# Reshaping a minibinder against a bacterial antitoxin

The binder covered a largely helical surface of its target, a bacterial antitoxin: a long helix with a hydrophobic stripe bordered by charges, then a loop and a shorter helix.

Target sequence: MRTELVTTLKRKATELLSDLARDKEPILITQHGLRSAYLVDVDSYEKLQAKMKLLEGIARGERAVDEGRTLTHEQAKFKMGWWLS

Starting binder, 94 residues: MKKKKKVSIIFEFVSEKGKFAYVELDFDYDISIDVLDDEDILKIAKRLNKIGFNTLYIIFKGNDGDIEILSITVTPNDDGKITKVDVKRKKIKQ

Co-folded model of the target and the binder:
Amino acid sequence: MRTELVTTLKRKATELLSDLARDKEPILITQHGLRSAYLVDVDSYEKLQAKMKLLEGIARGERAVDEGRTLTHEQAKFKMGWWLS
Amino acid sequence: MKKKKKVSIIFEFVSEKGKFAYVELDFDYDISIDVLDDEDILKIAKRLNKIGFNTLYIIFKGNDGDIEILSITVTPNDDGKITKVDVKRKKIKQ
């Protein structure tokens, strides 16, 4: 993982943003030898958020099944979409 | 200037035993069914099989009327182990 000082960020912000967009590799920013923040490109961040949301939906479905909150075919046909037909 | 596309994400769990589960979530980013790679899909297939269900539909309904559907179907053997994973993707423009 690429690591840069906060002073480098202050001096070369535009270059670092260009590198992020190109490489999509996070940049760790350090200050006084301490890990301070990660810079992450927007596309990678949004993909991660999307995957987390999809996993949430799957986990909720698993809980519904485990807890007996399932539907019959007739109940599902009333509630769910045309692709079941 | 990109518009933020709001998406409803619907999860429909289907079993061959006639049982169904339904989840609906909202998401504020523009998202495609292609966000999940093959490794992600295999992990989901294993989870689906573990709860005794055969098919999961993940439906992305944009507020612009666009619909994308991902279908994951698992076929277990008599021992309950997955022998086939069938994946289908469909995109419908309004």

All structures were computed, and every verdict on binding came from a prediction of the interface, not a measurement. Each design was built on and compared with the best so far, called the reference.

## Y29I, V35W, I58L

Binder Tyr29 lay against target Glu46 and Gln49, and Val35 against Lys47 and Lys51, while binder Ile58 grazed Leu54. Predicted binding was reduced. Ile29 kept only Glu46, Trp35 traded Lys51 for Ala50, and Leu58 made no steady contact. Tryptophan may have been too bulky for this loop.

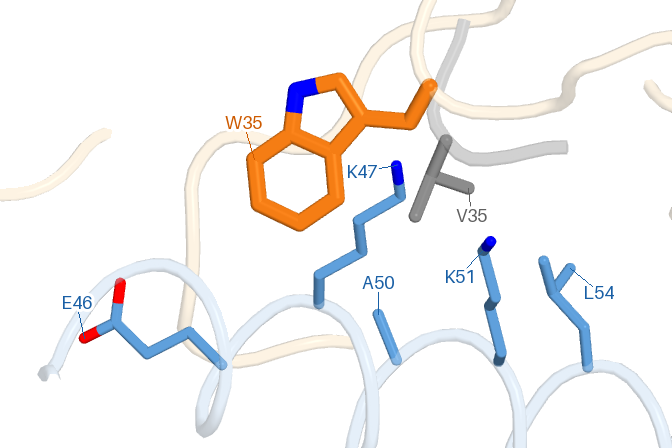
V35W (old side chain gray, new orange) with target Lys47, Ala50 and Lys51 (blue). The close-ups each come from a single predicted structure, whose polar contacts are dashed; only those that persist from model to model count as bonds in the text.

## F13Y, V35S, K88E

Binder Phe13 covered target Ile58 and Gly61, Val35 met Lys47 and Lys51, and Lys88 had no partner. This was a poorer predicted binder. Tyr13 hydrogen-bonded to the Ile58 backbone and Ser35 only skimmed the helix, so lost hydrophobic packing was a plausible cause.

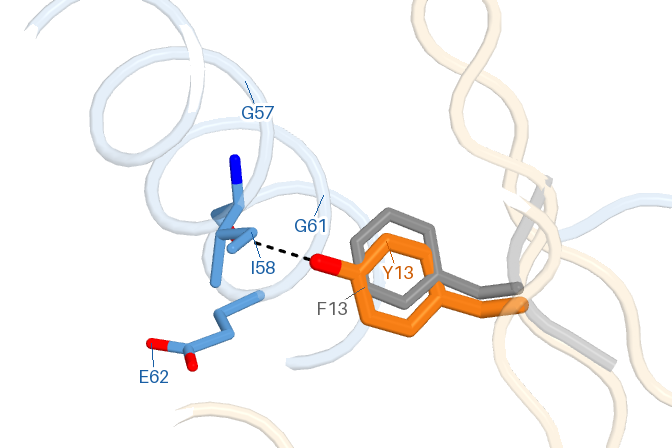
F13Y beside target Ile58 and Gly61.

## F11L, E12K, I59F

Binder Phe11 spanned target Leu54, Gly57 and Ile58. Glu12 touched Met80 and hydrogen-bonded to Trp83, which Ile59 also met. The design was predicted to bind more weakly. The binder shifted, Leu11 kept only Ile58, and Lys12 disengaged, which apparently outweighed Phe59 reaching Met80.

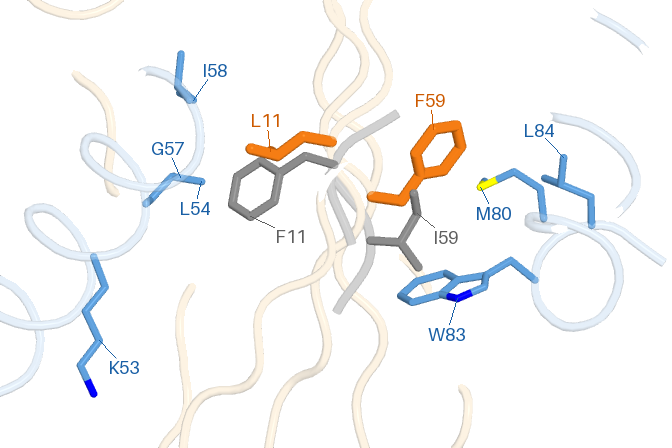
F11L and I59F with target Leu54, Ile58, Met80 and Trp83.

## D26E, R47Y, F53Y

Binder Asp26 grazed target Lys53, Arg47 formed a salt bridge with Glu62, and Phe53 rested on Val65. Predicted binding was reduced. Glu26 made a backbone hydrogen bond to Lys53, and Tyr53 kept Val65. Tyr47 hydrogen-bonded to Glu62, perhaps a poor substitute for a charge pair.

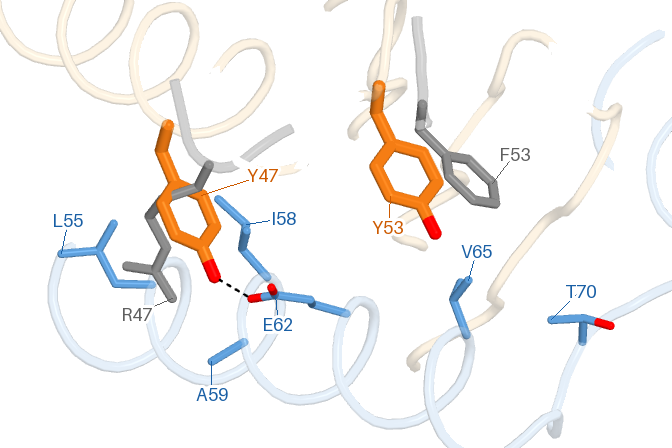
R47Y and F53Y near target Glu62 and Val65.

## F11V, F20V, Y22W

Binder Phe11 lay on the hydrophobic stripe, Phe20 on target Leu71, Thr72, His73, Ala76 and Met80, and Tyr22 on Lys79 and Met80. Predicted binding was essentially unchanged. Both valines covered less, but Val20 preserved the backbone hydrogen bond with Leu71. Trp22 also reached Leu71, possibly compensating.

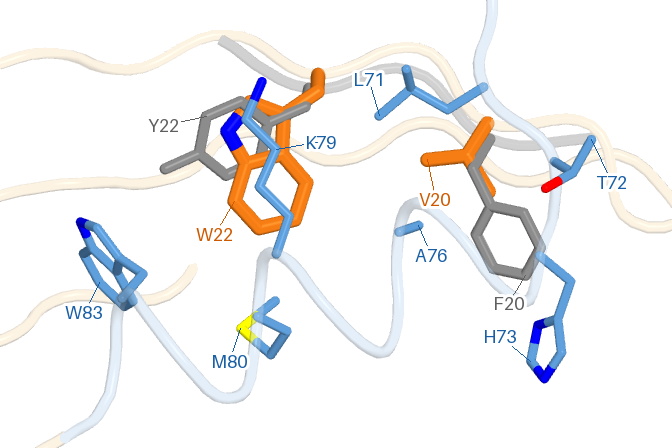
F20V and Y22W with target Leu71, Ala76 and Met80.

## F11V, Y29F, I59D

Binder Phe11 sat on the stripe, Tyr29 on target Glu46 and Gln49, and Ile59 on Trp83. The result was a poorer predicted binder. Val11 kept only Ile58, Phe29 moved to Ala50, and Asp59 scarcely reached Trp83. Since Val11 had been tolerated before, the carboxylate beside the indole was a likelier culprit.

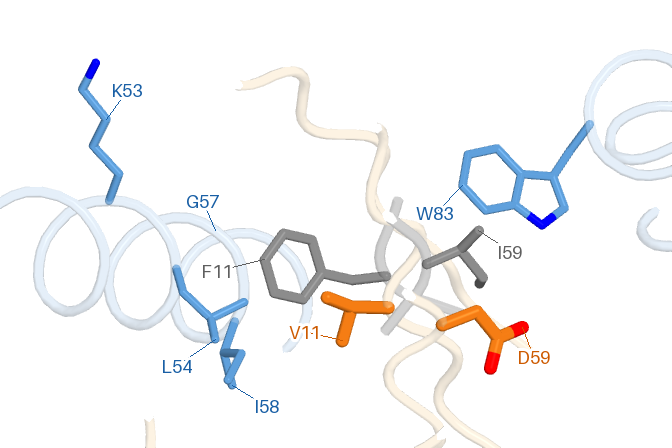
F11V and I59D with target Ile58 and Trp83.

## V14E, V23Q, F53Y

Binder Val14 brushed target Leu84, Val23 met Arg60, and Phe53 met Val65. Predicted binding was greatly reduced. The binder repositioned, leaving Glu14 free, Gln23 on Met80 and Tyr53 still on Val65. Exchanging two strand-favoring valines for polar residues may have disturbed the sheet.

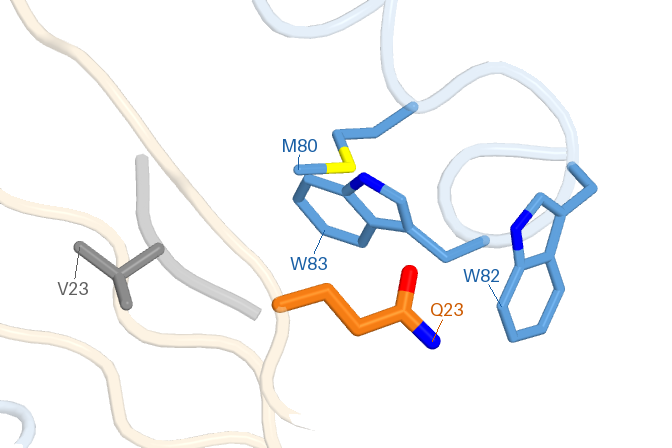
V23Q near target Met80 and Trp83, with the old binder overlaid on the new pose.

## F13L, K19E, Y57R

Binder Phe13 covered target Ile58 and Gly61, Lys19 skimmed Thr70 and Leu71, and Tyr57 leaned on Trp83. This design was predicted to bind far more weakly. Glu19 settled on Thr70, but Leu13 lost contact and Arg57 merely brushed Leu84. Losing aromatic packing on both helices probably contributed.

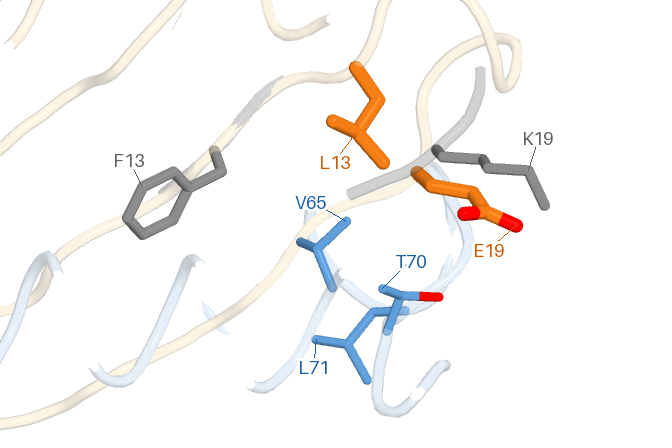
F13L and K19E near target Val65 and Thr70, with the old binder overlaid on the new pose.

## F20Y, Y29Q, D37T

Binder Phe20 paired with target Leu71, Tyr29 touched Glu46 and Gln49, and Asp37 grazed Lys51. Predicted binding stayed about the same. Tyr20 hydrogen-bonded to His73 and Gln29 to the Glu46 backbone, while Thr37 came free. The new bonds may only have replaced bonds to water.

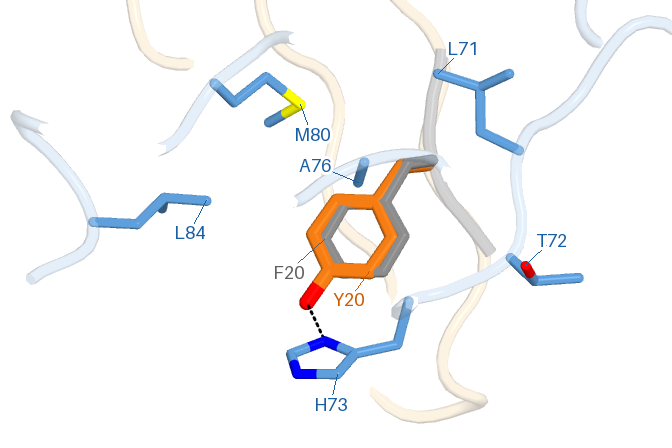
F20Y beside target Leu71 and His73.

## F13Y, V23T, D26Y

Binder Phe13 sat over target Ile58 and Gly61, Val23 on Arg60, and Asp26 near Lys53. A far poorer predicted binder resulted. Thr23 added Gly57, and Tyr26 found no partner. Tyr13 again swapped packing on Ile58 for a hydrogen bond, suggesting that a hydroxyl suited this nonpolar patch badly.

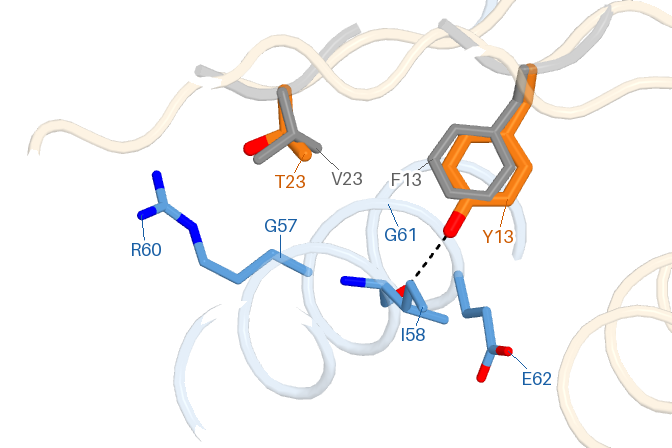
F13Y and V23T with target Gly57, Ile58, Arg60 and Gly61.

## F20Y, V35I, D40E

Binder Phe20 lay along the target loop, Val35 touched Lys47 and Lys51, and Asp40 formed a salt bridge with Lys51. The design was predicted to bind more tightly, and all three replacements entered the reference. Ile35 added Ala50, Glu40 kept the bridge, and Tyr20 held Leu71 and Ala76. As F20Y had appeared in a neutral design, the slightly longer side chains at 35 and 40 were plausible contributors, though neither was isolated.

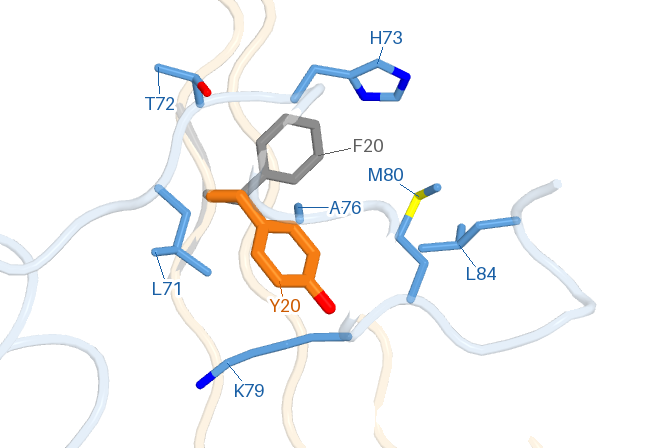
F20Y with target Leu71 and Ala76.

## F11Y, F27H, I92V

Binder Phe11 occupied the stripe, Phe27 covered target Gln49, Ala50 and Lys53, and Ile92 touched Trp82. Predicted binding was reduced. Val92 kept Trp82, but the binder shifted, His27 disengaged, and Tyr11 took Phe13's place on Ile58 and Gly61. The aromatic row had seemingly slipped out of register.

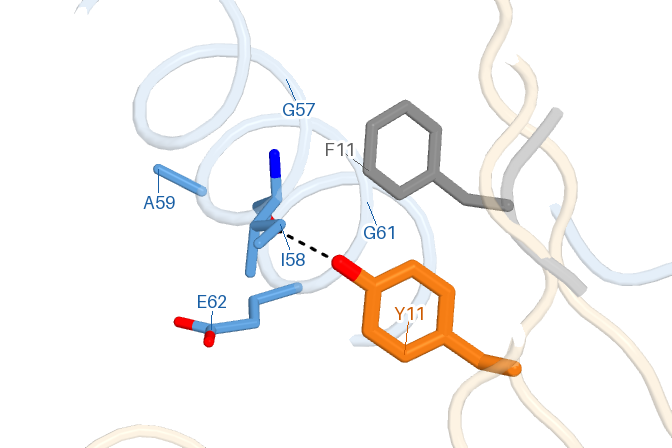
F11Y near target Ile58 and Gly61, with the old binder overlaid on the new pose.

## E12K, Y20W, E40S

Binder Glu12 touched target Trp83, Tyr20 paired with the Leu71 backbone, and Glu40 bridged to Lys51. This was a much poorer predicted binder. Lys12 only grazed Leu84, Trp20 left Leu71 for His73, and Ser40 offered Lys51 just a hydrogen bond. Losing the backbone pairing and salt bridge together was probably costly.

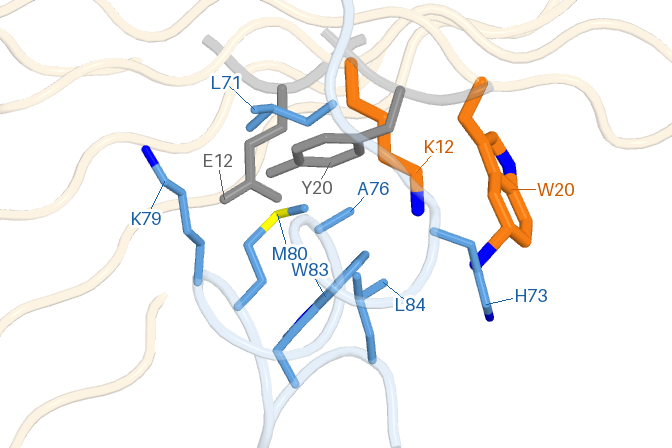
Y20W and E12K with target Leu71, His73 and Trp83.

## Y22F, Y29L, Y57H

Binder Tyr22 touched target Lys79, Tyr29 met Glu46 and Gln49, and Tyr57 met Leu84. Predicted binding improved, making this the reference. Leu29 kept Glu46 and His57 had no steady contact, while Phe22 nestled among Leu71, Ala76, Lys79 and Met80. Shedding the hydroxyl may have seated that ring better, although the three replacements were not separated.

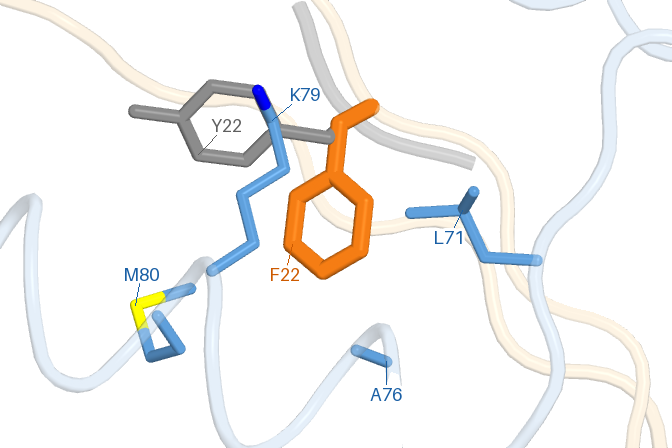
Y22F with target Leu71, Ala76, Lys79 and Met80.

## S8L, G18P, D78K

Binder Ser8 touched target Trp83, Gly18 skimmed the target loop, and Asp78 had no partner. Predicted binding was effectively unchanged. Leu8 added Met80, Pro18 met His73, and Lys78 stayed free. Packing lost by binder Ile10 and Phe11 may have offset the gains.

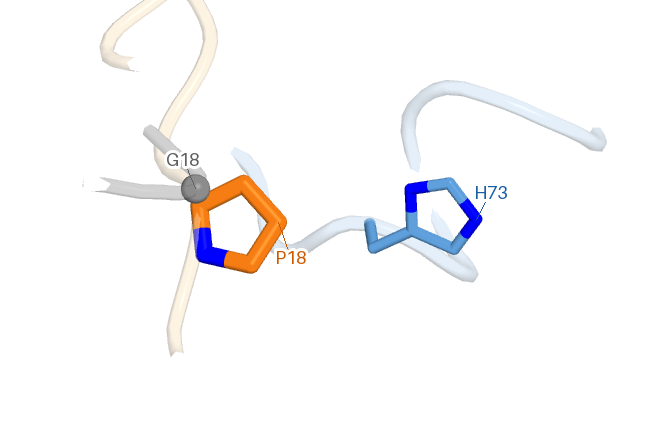
G18P beside target His73.

## I9V, I31F, I51E

Binder Ile9 grazed target Leu54 and Trp83, Ile31 met Ala50, and Ile51 lay on Glu62 and Val65. The design was predicted to bind much more weakly. Val9 and Phe31 kept the same partners. Glu51 lost Val65 and sat close to Glu62 and Asp66, making charge repulsion the likely explanation.

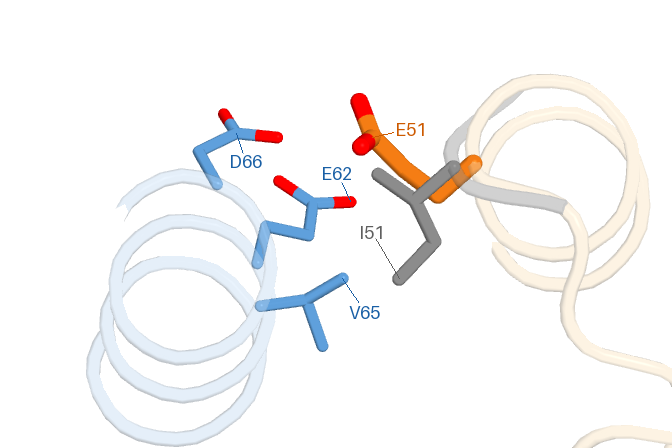
I51E with target Glu62, Val65 and Asp66.

## E40Q, R47L, F53Q

Binder Glu40 and Arg47 paired with target Lys51 and Glu62, and Phe53 covered Val65. Predicted binding was sharply reduced. Each new side chain still touched the same partner, but both salt bridges were gone and Val65 faced a polar amide. Contact without matching chemistry was apparently insufficient.

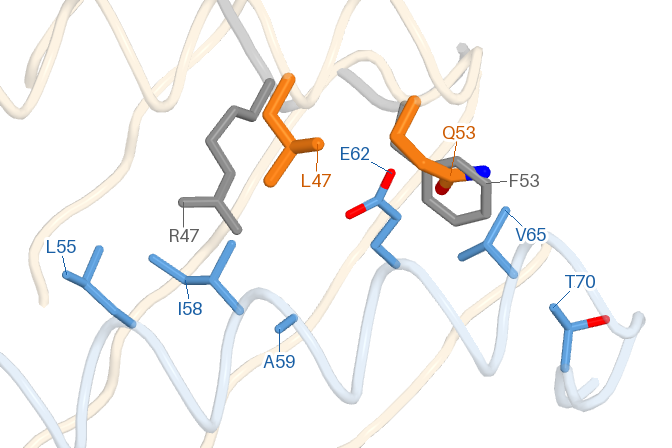
R47L and F53Q near target Glu62 and Val65.

## The final design and the target's preferences

The best design carried F20Y, Y22F, Y29L, V35I, D40E and Y57H. It was a far better predicted binder than the start, with a confidently modelled interface.

Final sequence: MKKKKKVSIIFEFVSEKGKYAFVELDFDLDISIDILDDEEILKIAKRLNKIGFNTLHIIFKGNDGDIEILSITVTPNDDGKITKVDVKRKKIKQ

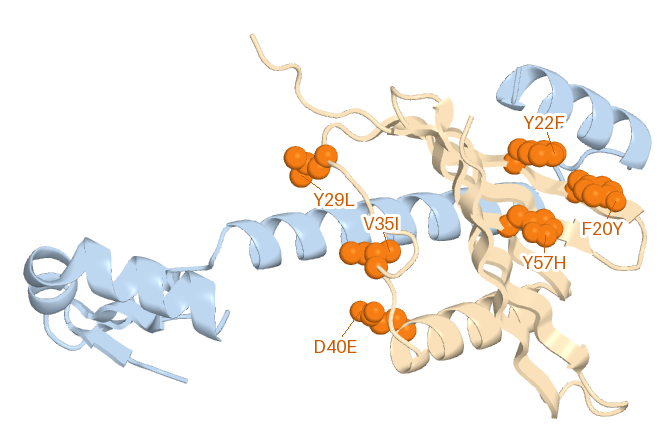
The final complex, with the target pale blue, the binder pale orange and replaced side chains as orange spheres.

Because replacements came in threes, individual preferences remained inferences. Along the long helix, the predictions favored binder Phe11, Phe13 and Phe27 over the stripe from target Ala50 to Gly61, a medium aliphatic residue at 35, and nonpolar residues at 51 and 53 against target Val65. They also favored complementary charges: an acid at binder 40 for target Lys51, and arginine at 47 for Glu62.

At the loop and short helix, they favored phenylalanine or tyrosine at binder 20 with its backbone paired to target Leu71, a nonpolar ring at 22, and a hydrophobic residue at 59 beside target Trp83. Binder position 29 was more forgiving. The predictions disfavored designs that put tyrosine or leucine at 13, lysine at 12, tryptophan at 20 or 35, polar residues at 23, or acids at 51 or 59, and those that gave up either of the two salt bridges.